Replacements in an antibody Fv against a DUF2949 protein

The target is a DUF2949 domain-containing protein from Cyanophyceae: MTSPLLSRLVSFVQTEFGVSNEEVATAFHHHDSATQLPMILWQYGFITTPQLDALFAWLERARFRSVEG

The starting Fv, numbered sequentially along each chain: VH: QVQLVQSGAEVKKPGASVKVSCKAFGYTFTGYFIHWVRQAPGQGLEWVGWIHIGSDFMNYAQKFQGRVTMTRDTSISTAYMELSRLRSDDTAVYYCARHEFGKFYEDIWGQGTMVTVSS VL: DIQMTQSPSSVSASVGDRVTIACRASESVSNYLNWYQQRPGKAPQLLIYAASTLQSGVPSRFSGSGSGTDFTLTINSLQPEDFATYYCQQFNRHPPTFGGGTKLEIK

Modelled complex:
């Protein structure tokens, strides 16, 4: 996951799902956090399963948008 | 017809590993998760983990971290679960079950694979 | 982990009876609650998802209700093939967890 896309993903989960700065920081302590952030957030219980599904749908759209842009 | 067909029963000694296969028929394998769920004799259902076939993302229950590996081979529509450092309390029937992305349930289950761990 | 508590753990009933099985979550799971039937020696089969929606092919004598933490599976006019163990499962949070099961015995 590219650094600009990762930054947008963090903003999205904080704005739309209310994930806190502390929760994001906790998730970033993991070795694979830059590529596995959605699954790490879900594993820690910071997002629900339906929110994980919405996040994967958002990532699909965001990857196509970054090609355009 | 949609189905999941699992490999046959295994008898293992403590400390060994087991690899169970789950072959998918009748649907687009890469569009789904495969969950692994086990059931010890006379006990309930316990979630082991899942793998998203198309993306190769996986996640395991905390108690299995470091002992379980979930993989797939999309060319033969088959998912695998490997459990290492087996103990007697790993004796269980291991099920695979499919989960459609965007849904929140397992709709098709394999027939189960009995894994017996005994000295 | 979200604990799922089922009650009763077992029940004996006669053909034609109405049976109710309860499932309680340790925290809200919204409507992301499923029911599975497991006949002896067989894999689980999905009966109900999203708390109340019947899976295709499931007889209308099965129904589900509830939301949040308290859920109910009801079997109207019990049939001999309904002899099985029933499990609830929450799918709202990691890890998806199952209830302990309710064994239904037909007299």
């Amino acid at each position: 996951m590219t650094s600009p896309l990762l930054s947008r993903l963090v903003s999205f989960v904080q704005t739309e799902f209310g994930v806190s700065n502390e929760e994001v920081a906790t998730a970033f302590h993991h070795h694979d956090s830059a590529t596995q952030l959605p699954m790490i957030l879900w594993q820690y219980g910071f997002i629900t399963t339906p929110q994980l599904d919405a996040l994967f749908a958002w990532l699909e759209r965001a990857r196509f948008r970054s090609v355009e842009g | 017809q949609v189905q999941l067909v699992q490999s046959g029963a295994e008898v293992k000694k403590p400390g060994a590993s087991v690899k169970v296969s789950c072959k998918a028929f009748g649907y687009t394998f890469t569009g789904y998760f495969i969950h692994w769920v086990r059931q010890a004799p006379g006990q309930g259902l316990e979630w082991v983990g899942w793998i998203h076939i198309g993306s190769d993302f996986m996640n395991y229950a905390q108690k299995f971290q470091g002992r379980v590996t979930m993989t797939r081979d999309t060319s033969i529509s088959t998912a695998y679960m490997e459990l290492s450092r087996l103990r007697s309390d790993d004796t269980a029937v291991y099920y695979c079950a499919r989960h459609e992305f965007g849904k929140f349930y397992e709709d098709i289950w394999g027939q189960g694979t009995m894994v017996t761990v005994s000295s | 982990d979200i604990q799922m508590t089922q009650s009763p753990s077992s029940v004996s009933a006669s053909v034609g009876d109405r049976v109710t099985i309860a499932c309680r979550a340790s925290e809200s799971v919204s409507n992301y609650l499923n029911w599975y039937q497991q006949r002896p020696g067989k894999a689980p089969q999905l009966l109900i998802y999203a708390a109340s929606t019947l899976q295709s092919g499931v007889p209308s004598r099965f129904s589900g209700s509830g939301s949040g933490t308290d859920f109910t599976l009801t079997i109207n006019s019990l049939q001999p093939e309904d002899f099985a163990t029933y499990y609830c499962q929450q799918f709202n949070r990691h890890p998806p967890t199952f209830g302990g099961g309710t064994k239904l015995e037909i007299k």

Every structure here, and every gain, loss or lack of change, is computed rather than measured.

Heavy-chain Phe101 rests against target Asp53 and Phe56, while light-chain Arg93 touches target Thr48 and hydrogen-bonds to the Gly45 backbone. Does combining heavy-chain p.Phe101Pro with light-chain p.Arg93Tyr favour binding or disfavour it? It is predicted to disfavour it strongly. No reliable bound structure emerges, and neither replacement can be blamed alone.

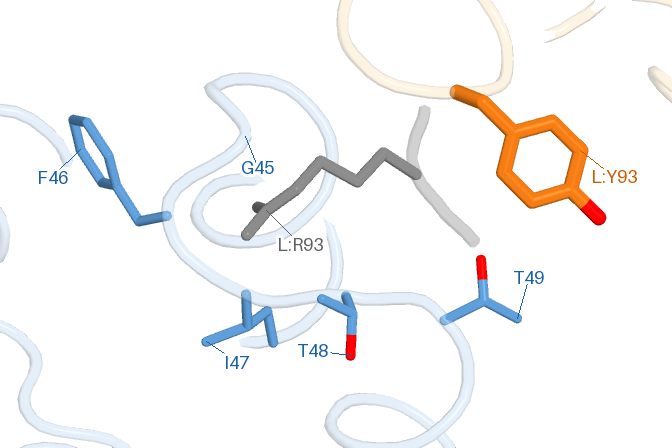
Light-chain p.Arg93Tyr, old side chain gray and new orange, near target Gly45 and Thr48 in blue. Dashes in these pictures mark polar contacts in a single prediction; the text counts only contacts that most of the models share.

Heavy-chain Phe104 lies against target Thr49, Pro50 and Asp53. Does the binder attach better after p.Phe104Met? No, it is predicted to attach less well. Its placement becomes uncertain, but a flat ring may suit this patch better than a flexible chain.

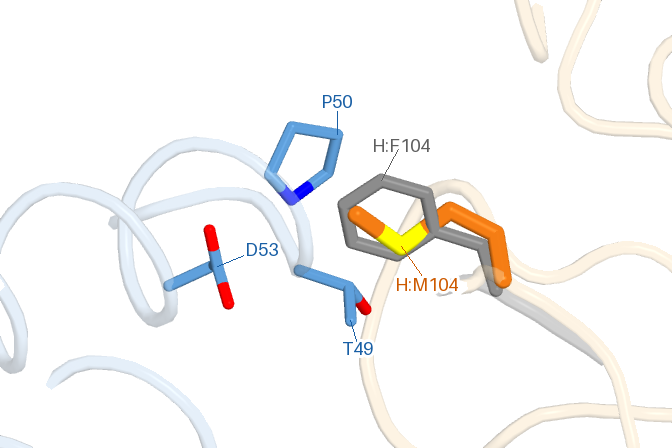
Heavy-chain p.Phe104Met, overlaid on the parent pose, with target Thr49, Pro50 and Asp53.

Light-chain His94 touches target Trp42 and Gln43, hydrogen-bonding to the latter's backbone. Would p.His94Leu be expected to raise or lower binding? Lower it, most likely by a lot. With no dependable pose to inspect, one inference is that leucine cannot substitute for a ring beside the tryptophan.

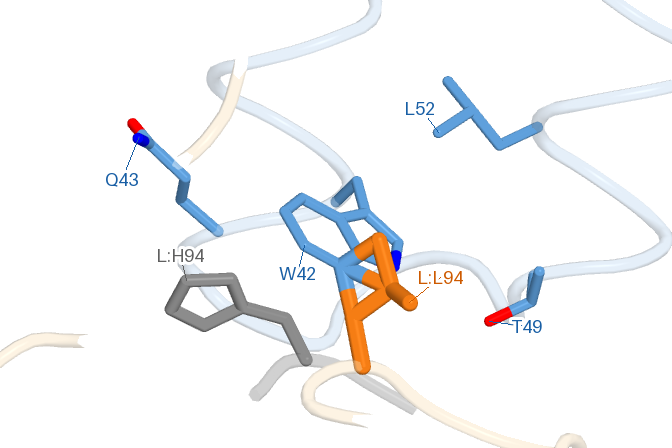
Light-chain p.His94Leu beside target Trp42 and Gln43.

Light-chain Tyr32 leans on target Pro50. Would the p.Tyr32Lys variant be a stronger or weaker candidate? Much weaker, by prediction, and without a clear binding position. Aromatic rings stack well on proline, which lysine probably cannot imitate.

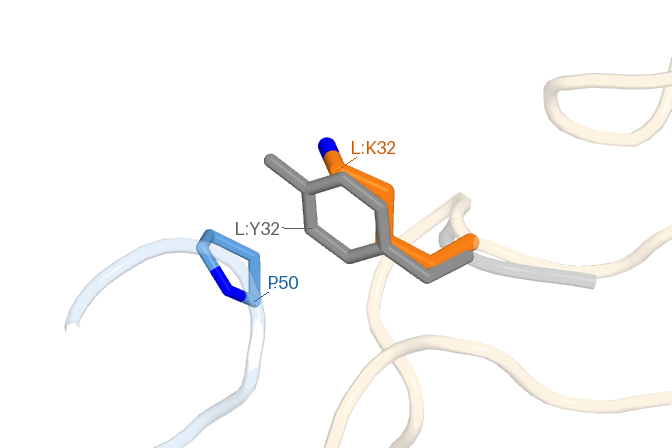
Light-chain p.Tyr32Lys, overlaid on the parent pose, with target Pro50.

Light-chain Asn92 touches target Thr48 and hydrogen-bonds through its backbone to target Thr49. Is the binder worse after p.Asn92Asp? Yes, it is predicted to bind worse. The new contacts are uncertain, but since the shape hardly changes, the negative charge is the likely cause.

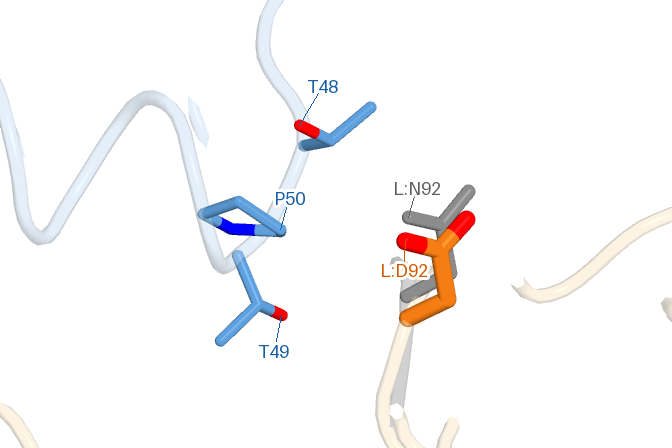
Light-chain p.Asn92Asp near target Thr48, Thr49 and Pro50.

Light-chain Phe91 meets target Thr49 through packing and a backbone hydrogen bond. Which way does affinity move with p.Phe91Leu? Sharply upward, by prediction, and this becomes the parent sequence. Leucine keeps only the hydrogen bond. Elsewhere, heavy-chain Phe57 gains target Thr35 and Pro38, and the heavy-chain Met58 backbone bonds to target Gln36. The smaller side chain may let the whole Fv settle better.

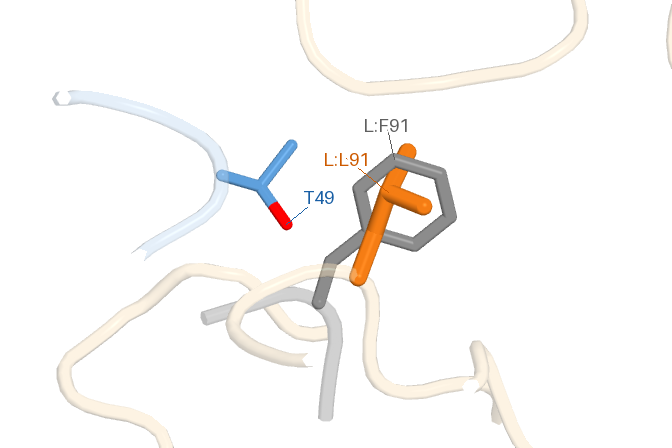
Light-chain p.Phe91Leu beside target Thr49.

Light-chain His94 still rests on target Trp42 and Gln43. Does p.His94Thr favour binding or disfavour it? It heavily disfavours predicted binding, leaving no trustworthy pose. Polar threonine fares poorly just as nonpolar leucine does, suggesting that the ring matters.

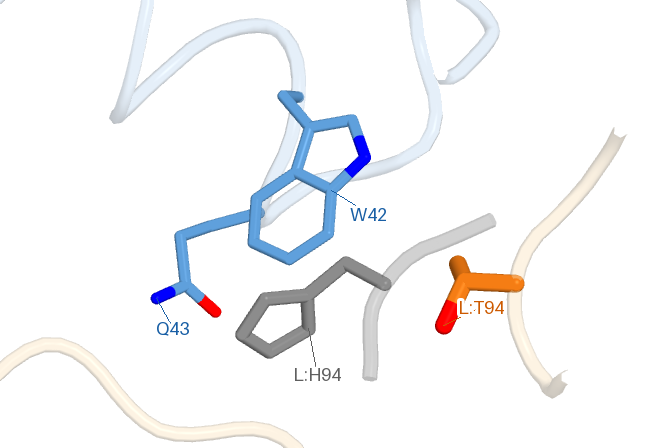
Light-chain p.His94Thr with target Trp42 and Gln43.

Heavy-chain Ser55 grazes target Phe56, and heavy-chain Phe104 covers target Thr49, Pro50 and Asp53. Does the binder attach better after p.Ser55Leu and p.Phe104His? Yes, it is predicted to, and both enter the parent sequence. Leu55 reaches target Phe56, Leu59, Glu60 and Arg63, while His104 keeps only Pro50. Heavy-chain His52 gains target Phe56 as heavy-chain Phe101 loses it. Leucine's coverage of the helix plausibly explains the gain, though neither replacement is tested alone.

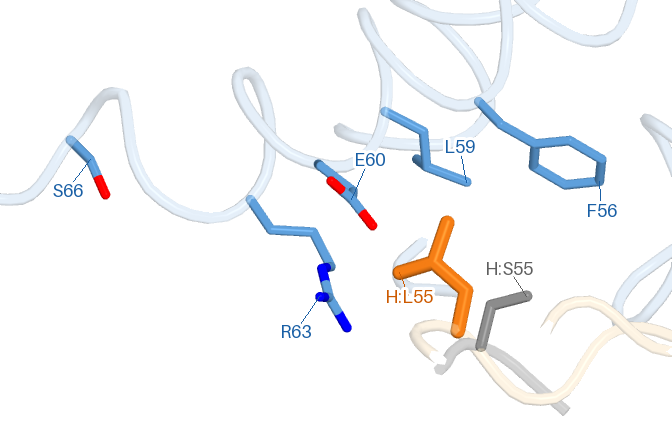
Heavy-chain p.Ser55Leu with target Phe56, Leu59, Glu60 and Arg63.

Heavy-chain Phe57 contacts target Met1, Gln36, Pro38, Met39, Phe56 and Leu59, while heavy-chain Lys103 brushes target Asp53. Would p.Phe57Ile with p.Lys103Asn be expected to raise or lower binding? Lower it, most likely. Ile57 reaches only target Thr35 and Met39, Asn103 makes no lasting contact, and heavy-chain Leu55 loses target Leu59. Reduced packing may be responsible, but the replacements' effects cannot be separated.

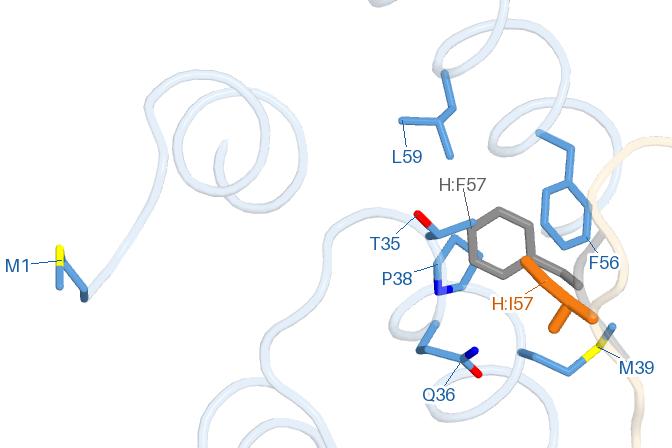
Heavy-chain p.Phe57Ile among target Pro38, Met39, Phe56 and Leu59.

Heavy-chain Leu55 and Phe57 share target Phe56 and Leu59 among their contacts. Would a variant with p.Leu55Val and p.Phe57Lys be stronger or weaker? Far weaker, in the model, which cannot place it reliably. Shortening one side chain while charging the other probably suits this hydrophobic patch poorly.

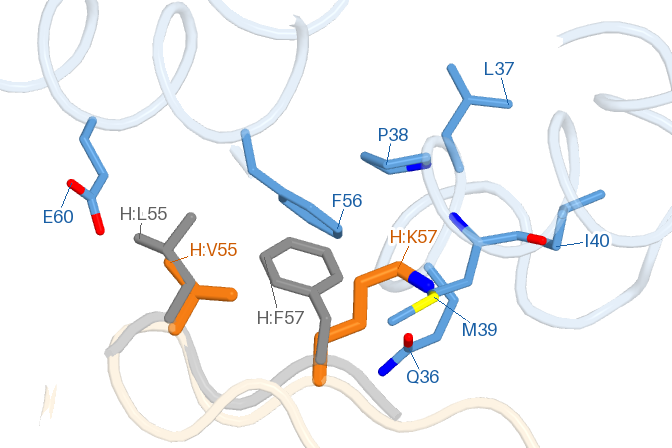
Heavy-chain p.Leu55Val and p.Phe57Lys, overlaid on the parent pose, near target Pro38, Met39 and Phe56.

Light-chain Asn92 now holds only target Thr49, through backbone hydrogen bonds. Is the binder worse after p.Asn92Leu? No, it is predicted to bind better, and the replacement joins the parent sequence. Leucine preserves those bonds and adds contact with target Thr48 and Pro50, probably burying their nonpolar surfaces.

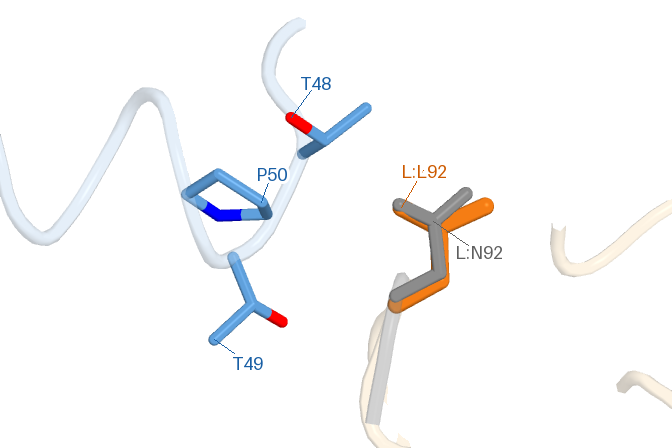
Light-chain p.Asn92Leu with target Thr48, Thr49 and Pro50.

Which way does affinity move with light-chain p.His94Tyr, where histidine contacts target Trp42 and Gln43? Predicted affinity stays about level, and the parent sequence keeps histidine. Tyrosine touches the same pair, supporting the idea that a ring suffices. Heavy-chain Asn59 adds contacts with target Met39 and Gln43, without evident benefit.

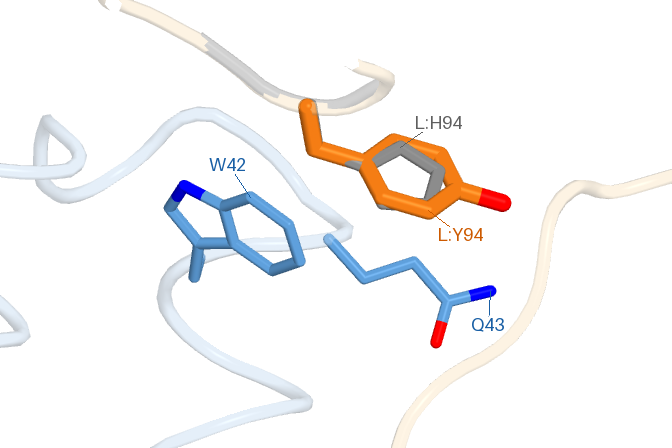
Light-chain p.His94Tyr beside target Trp42 and Gln43.

Heavy-chain Phe33 sits against target Phe56. Does p.Phe33Met favour binding or disfavour it? It disfavours computed binding. Methionine touches the same residue, so the contacts alone offer no explanation, though ring-to-ring packing may matter.

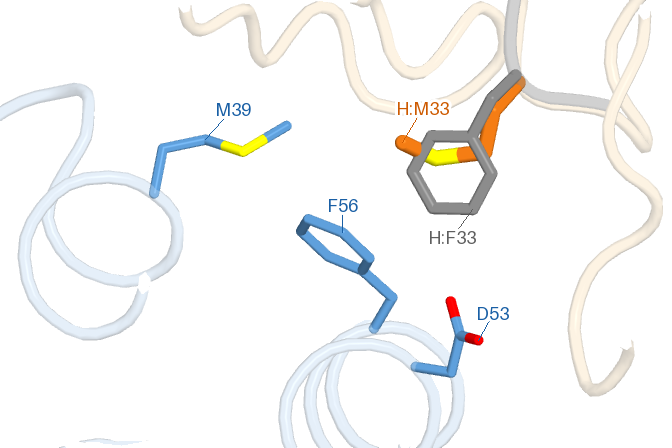
Heavy-chain p.Phe33Met near target Met39, Asp53 and Phe56.

Heavy-chain Leu55 spans target Phe56, Leu59, Glu60 and Arg63, and light-chain Leu92 covers target Thr48 and Pro50. Does the binder attach better after heavy-chain p.Leu55Glu and light-chain p.Leu92Asn? No, it is predicted to attach far less well. Glu55 forms a salt bridge with target Arg63 and Asn92 retains the backbone bonds, but both lose their packing. The charge pair apparently cannot repay that loss.

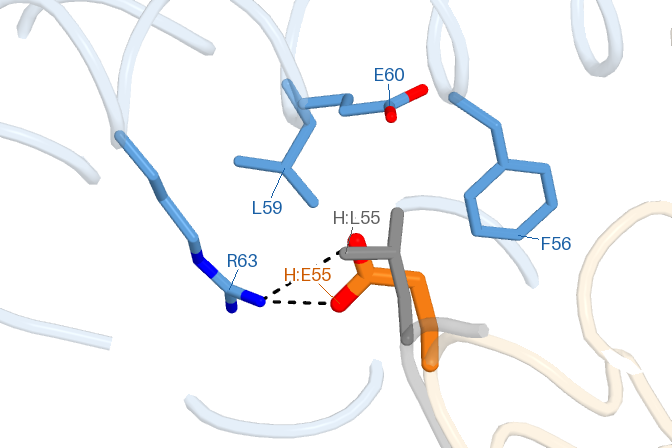
Heavy-chain p.Leu55Glu with target Phe56, Leu59, Glu60 and Arg63.

Heavy-chain Met58 hydrogen-bonds through its backbone to target Gln36. Would p.Met58Trp be expected to raise or lower binding? Neither, most likely, so methionine stays. Tryptophan keeps the bond and also leans on that glutamine, suggesting that the backbone does the useful work here.

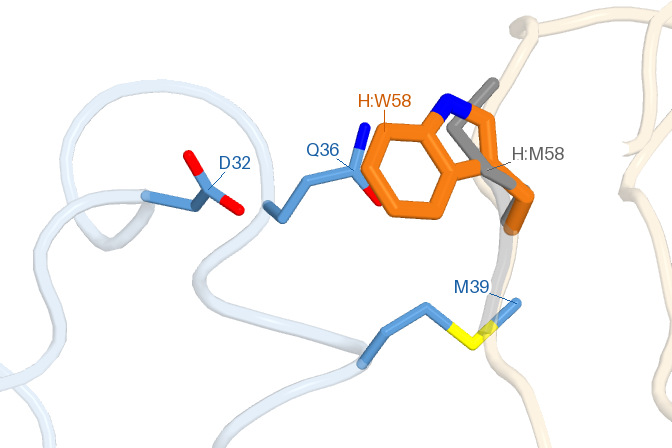
Heavy-chain p.Met58Trp near target Asp32, Gln36 and Met39.

Heavy-chain Phe33 touches target Phe56, while heavy-chain Asn59 contacts target Met39 and Trp42 and hydrogen-bonds to Gln43. Would p.Phe33Arg with p.Asn59Phe make a stronger or weaker candidate? A much weaker one, by prediction. Arg33 forms a salt bridge with target Asp53, and Phe59 adds target Leu52 and Phe56 but loses the hydrogen bond. Heavy-chain Trp50 and Leu55 both shed contacts, so the pair may disturb neighbouring packing.

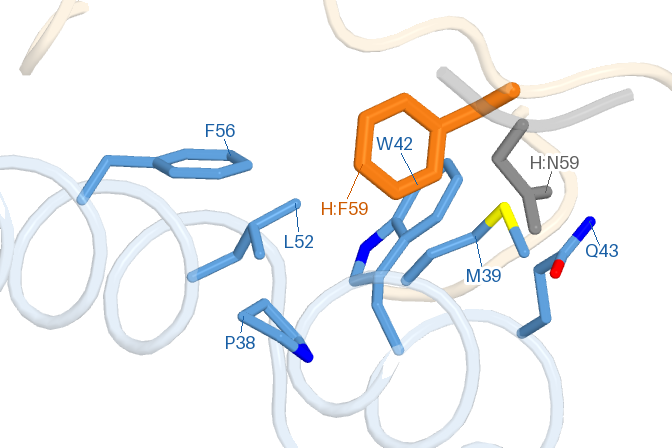
Heavy-chain p.Asn59Phe among target Met39, Trp42, Gln43, Leu52 and Phe56.

Heavy-chain Phe101 now only skims target Asp53 and Glu60, and light-chain Arg93 bonds to the target Gly45 backbone. Is the binder worse after heavy-chain p.Phe101Arg and light-chain p.Arg93Glu? Yes, its modelled binding is far worse. Arg101 gains a salt bridge with target Glu60, but Glu93 loses the Gly45 bond and heavy-chain Leu55 loses target Leu59. Glutamate's inability to donate a hydrogen bond may matter, though either replacement could be responsible.

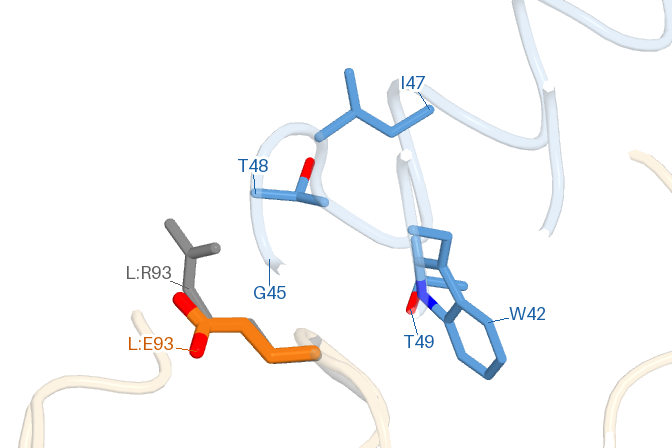
Light-chain p.Arg93Glu near target Trp42, Gly45 and Thr49.

Heavy-chain Phe57 nestles among target Met1, Thr35, Gln36, Pro38, Met39, Phe56 and Leu59. Which way does affinity move with p.Phe57Met? It is predicted to stay roughly put, and phenylalanine remains. Methionine holds target Gln36, Pro38, Phe56 and Leu59, perhaps the essential part of the patch.

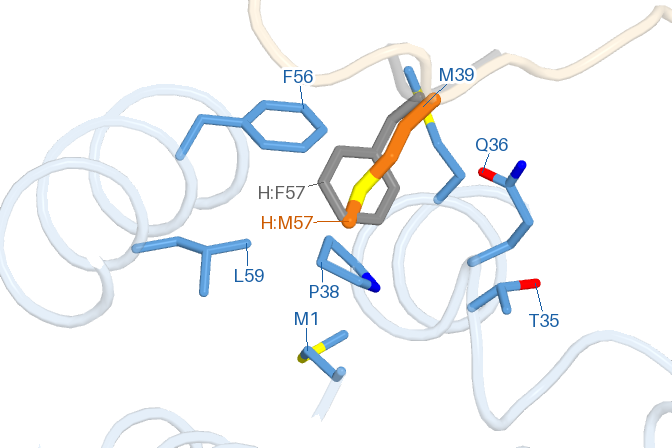
Heavy-chain p.Phe57Met among target Gln36, Pro38, Phe56 and Leu59.

The best design overall carries heavy-chain p.Ser55Leu and p.Phe104His with light-chain p.Phe91Leu and p.Asn92Leu, and is predicted to bind far better than the start: VH: QVQLVQSGAEVKKPGASVKVSCKAFGYTFTGYFIHWVRQAPGQGLEWVGWIHIGLDFMNYAQKFQGRVTMTRDTSISTAYMELSRLRSDDTAVYYCARHEFGKHYEDIWGQGTMVTVSS VL: DIQMTQSPSSVSASVGDRVTIACRASESVSNYLNWYQQRPGKAPQLLIYAASTLQSGVPSRFSGSGSGTDFTLTINSLQPEDFATYYCQQLLRHPPTFGGGTKLEIK

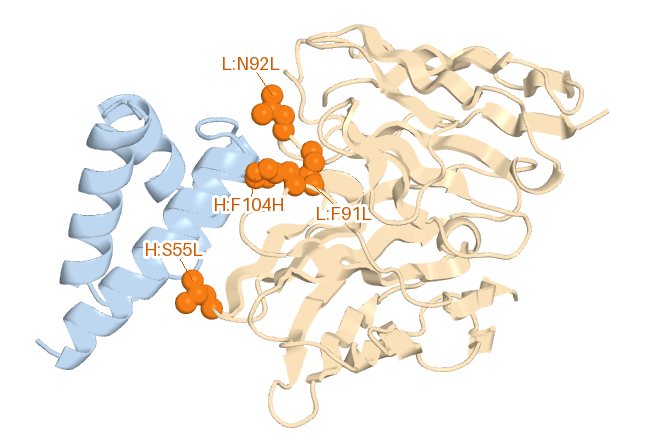
The final complex, target pale blue and binder pale orange, with side chains that differ from the start as orange spheres.

What does this target want from a binder? The predictions favour hydrophobic coverage of the helical surface around target Met39, Phe56 and Leu59, with heavy-chain phenylalanine at 33, leucine at 55, and phenylalanine or methionine at 57. Target Trp42 is met by heavy-chain Trp47, Trp50 and Asn59, light-chain Pro96, and preferably an aromatic ring at light-chain 94.

Around target Thr48 to Pro50, they favour light-chain Tyr32, leucines at light-chain 91 and 92, and probably a ring at heavy-chain 104. Hydrogen bonds complete the modelled interface: from those leucines' backbones to target Thr49, from the heavy-chain Met58 and Gly102 backbones to target Gln36 and Asp53, from heavy-chain Asn59 to target Gln43, and from light-chain Arg93 to target Gly45.

The predictions argue against removing the rings at light-chain 32 and 94 or heavy-chain 33 and 104, and against exchanging packing for charge. Every variant that gains a salt bridge has far weaker computed binding, although each also carries a second replacement.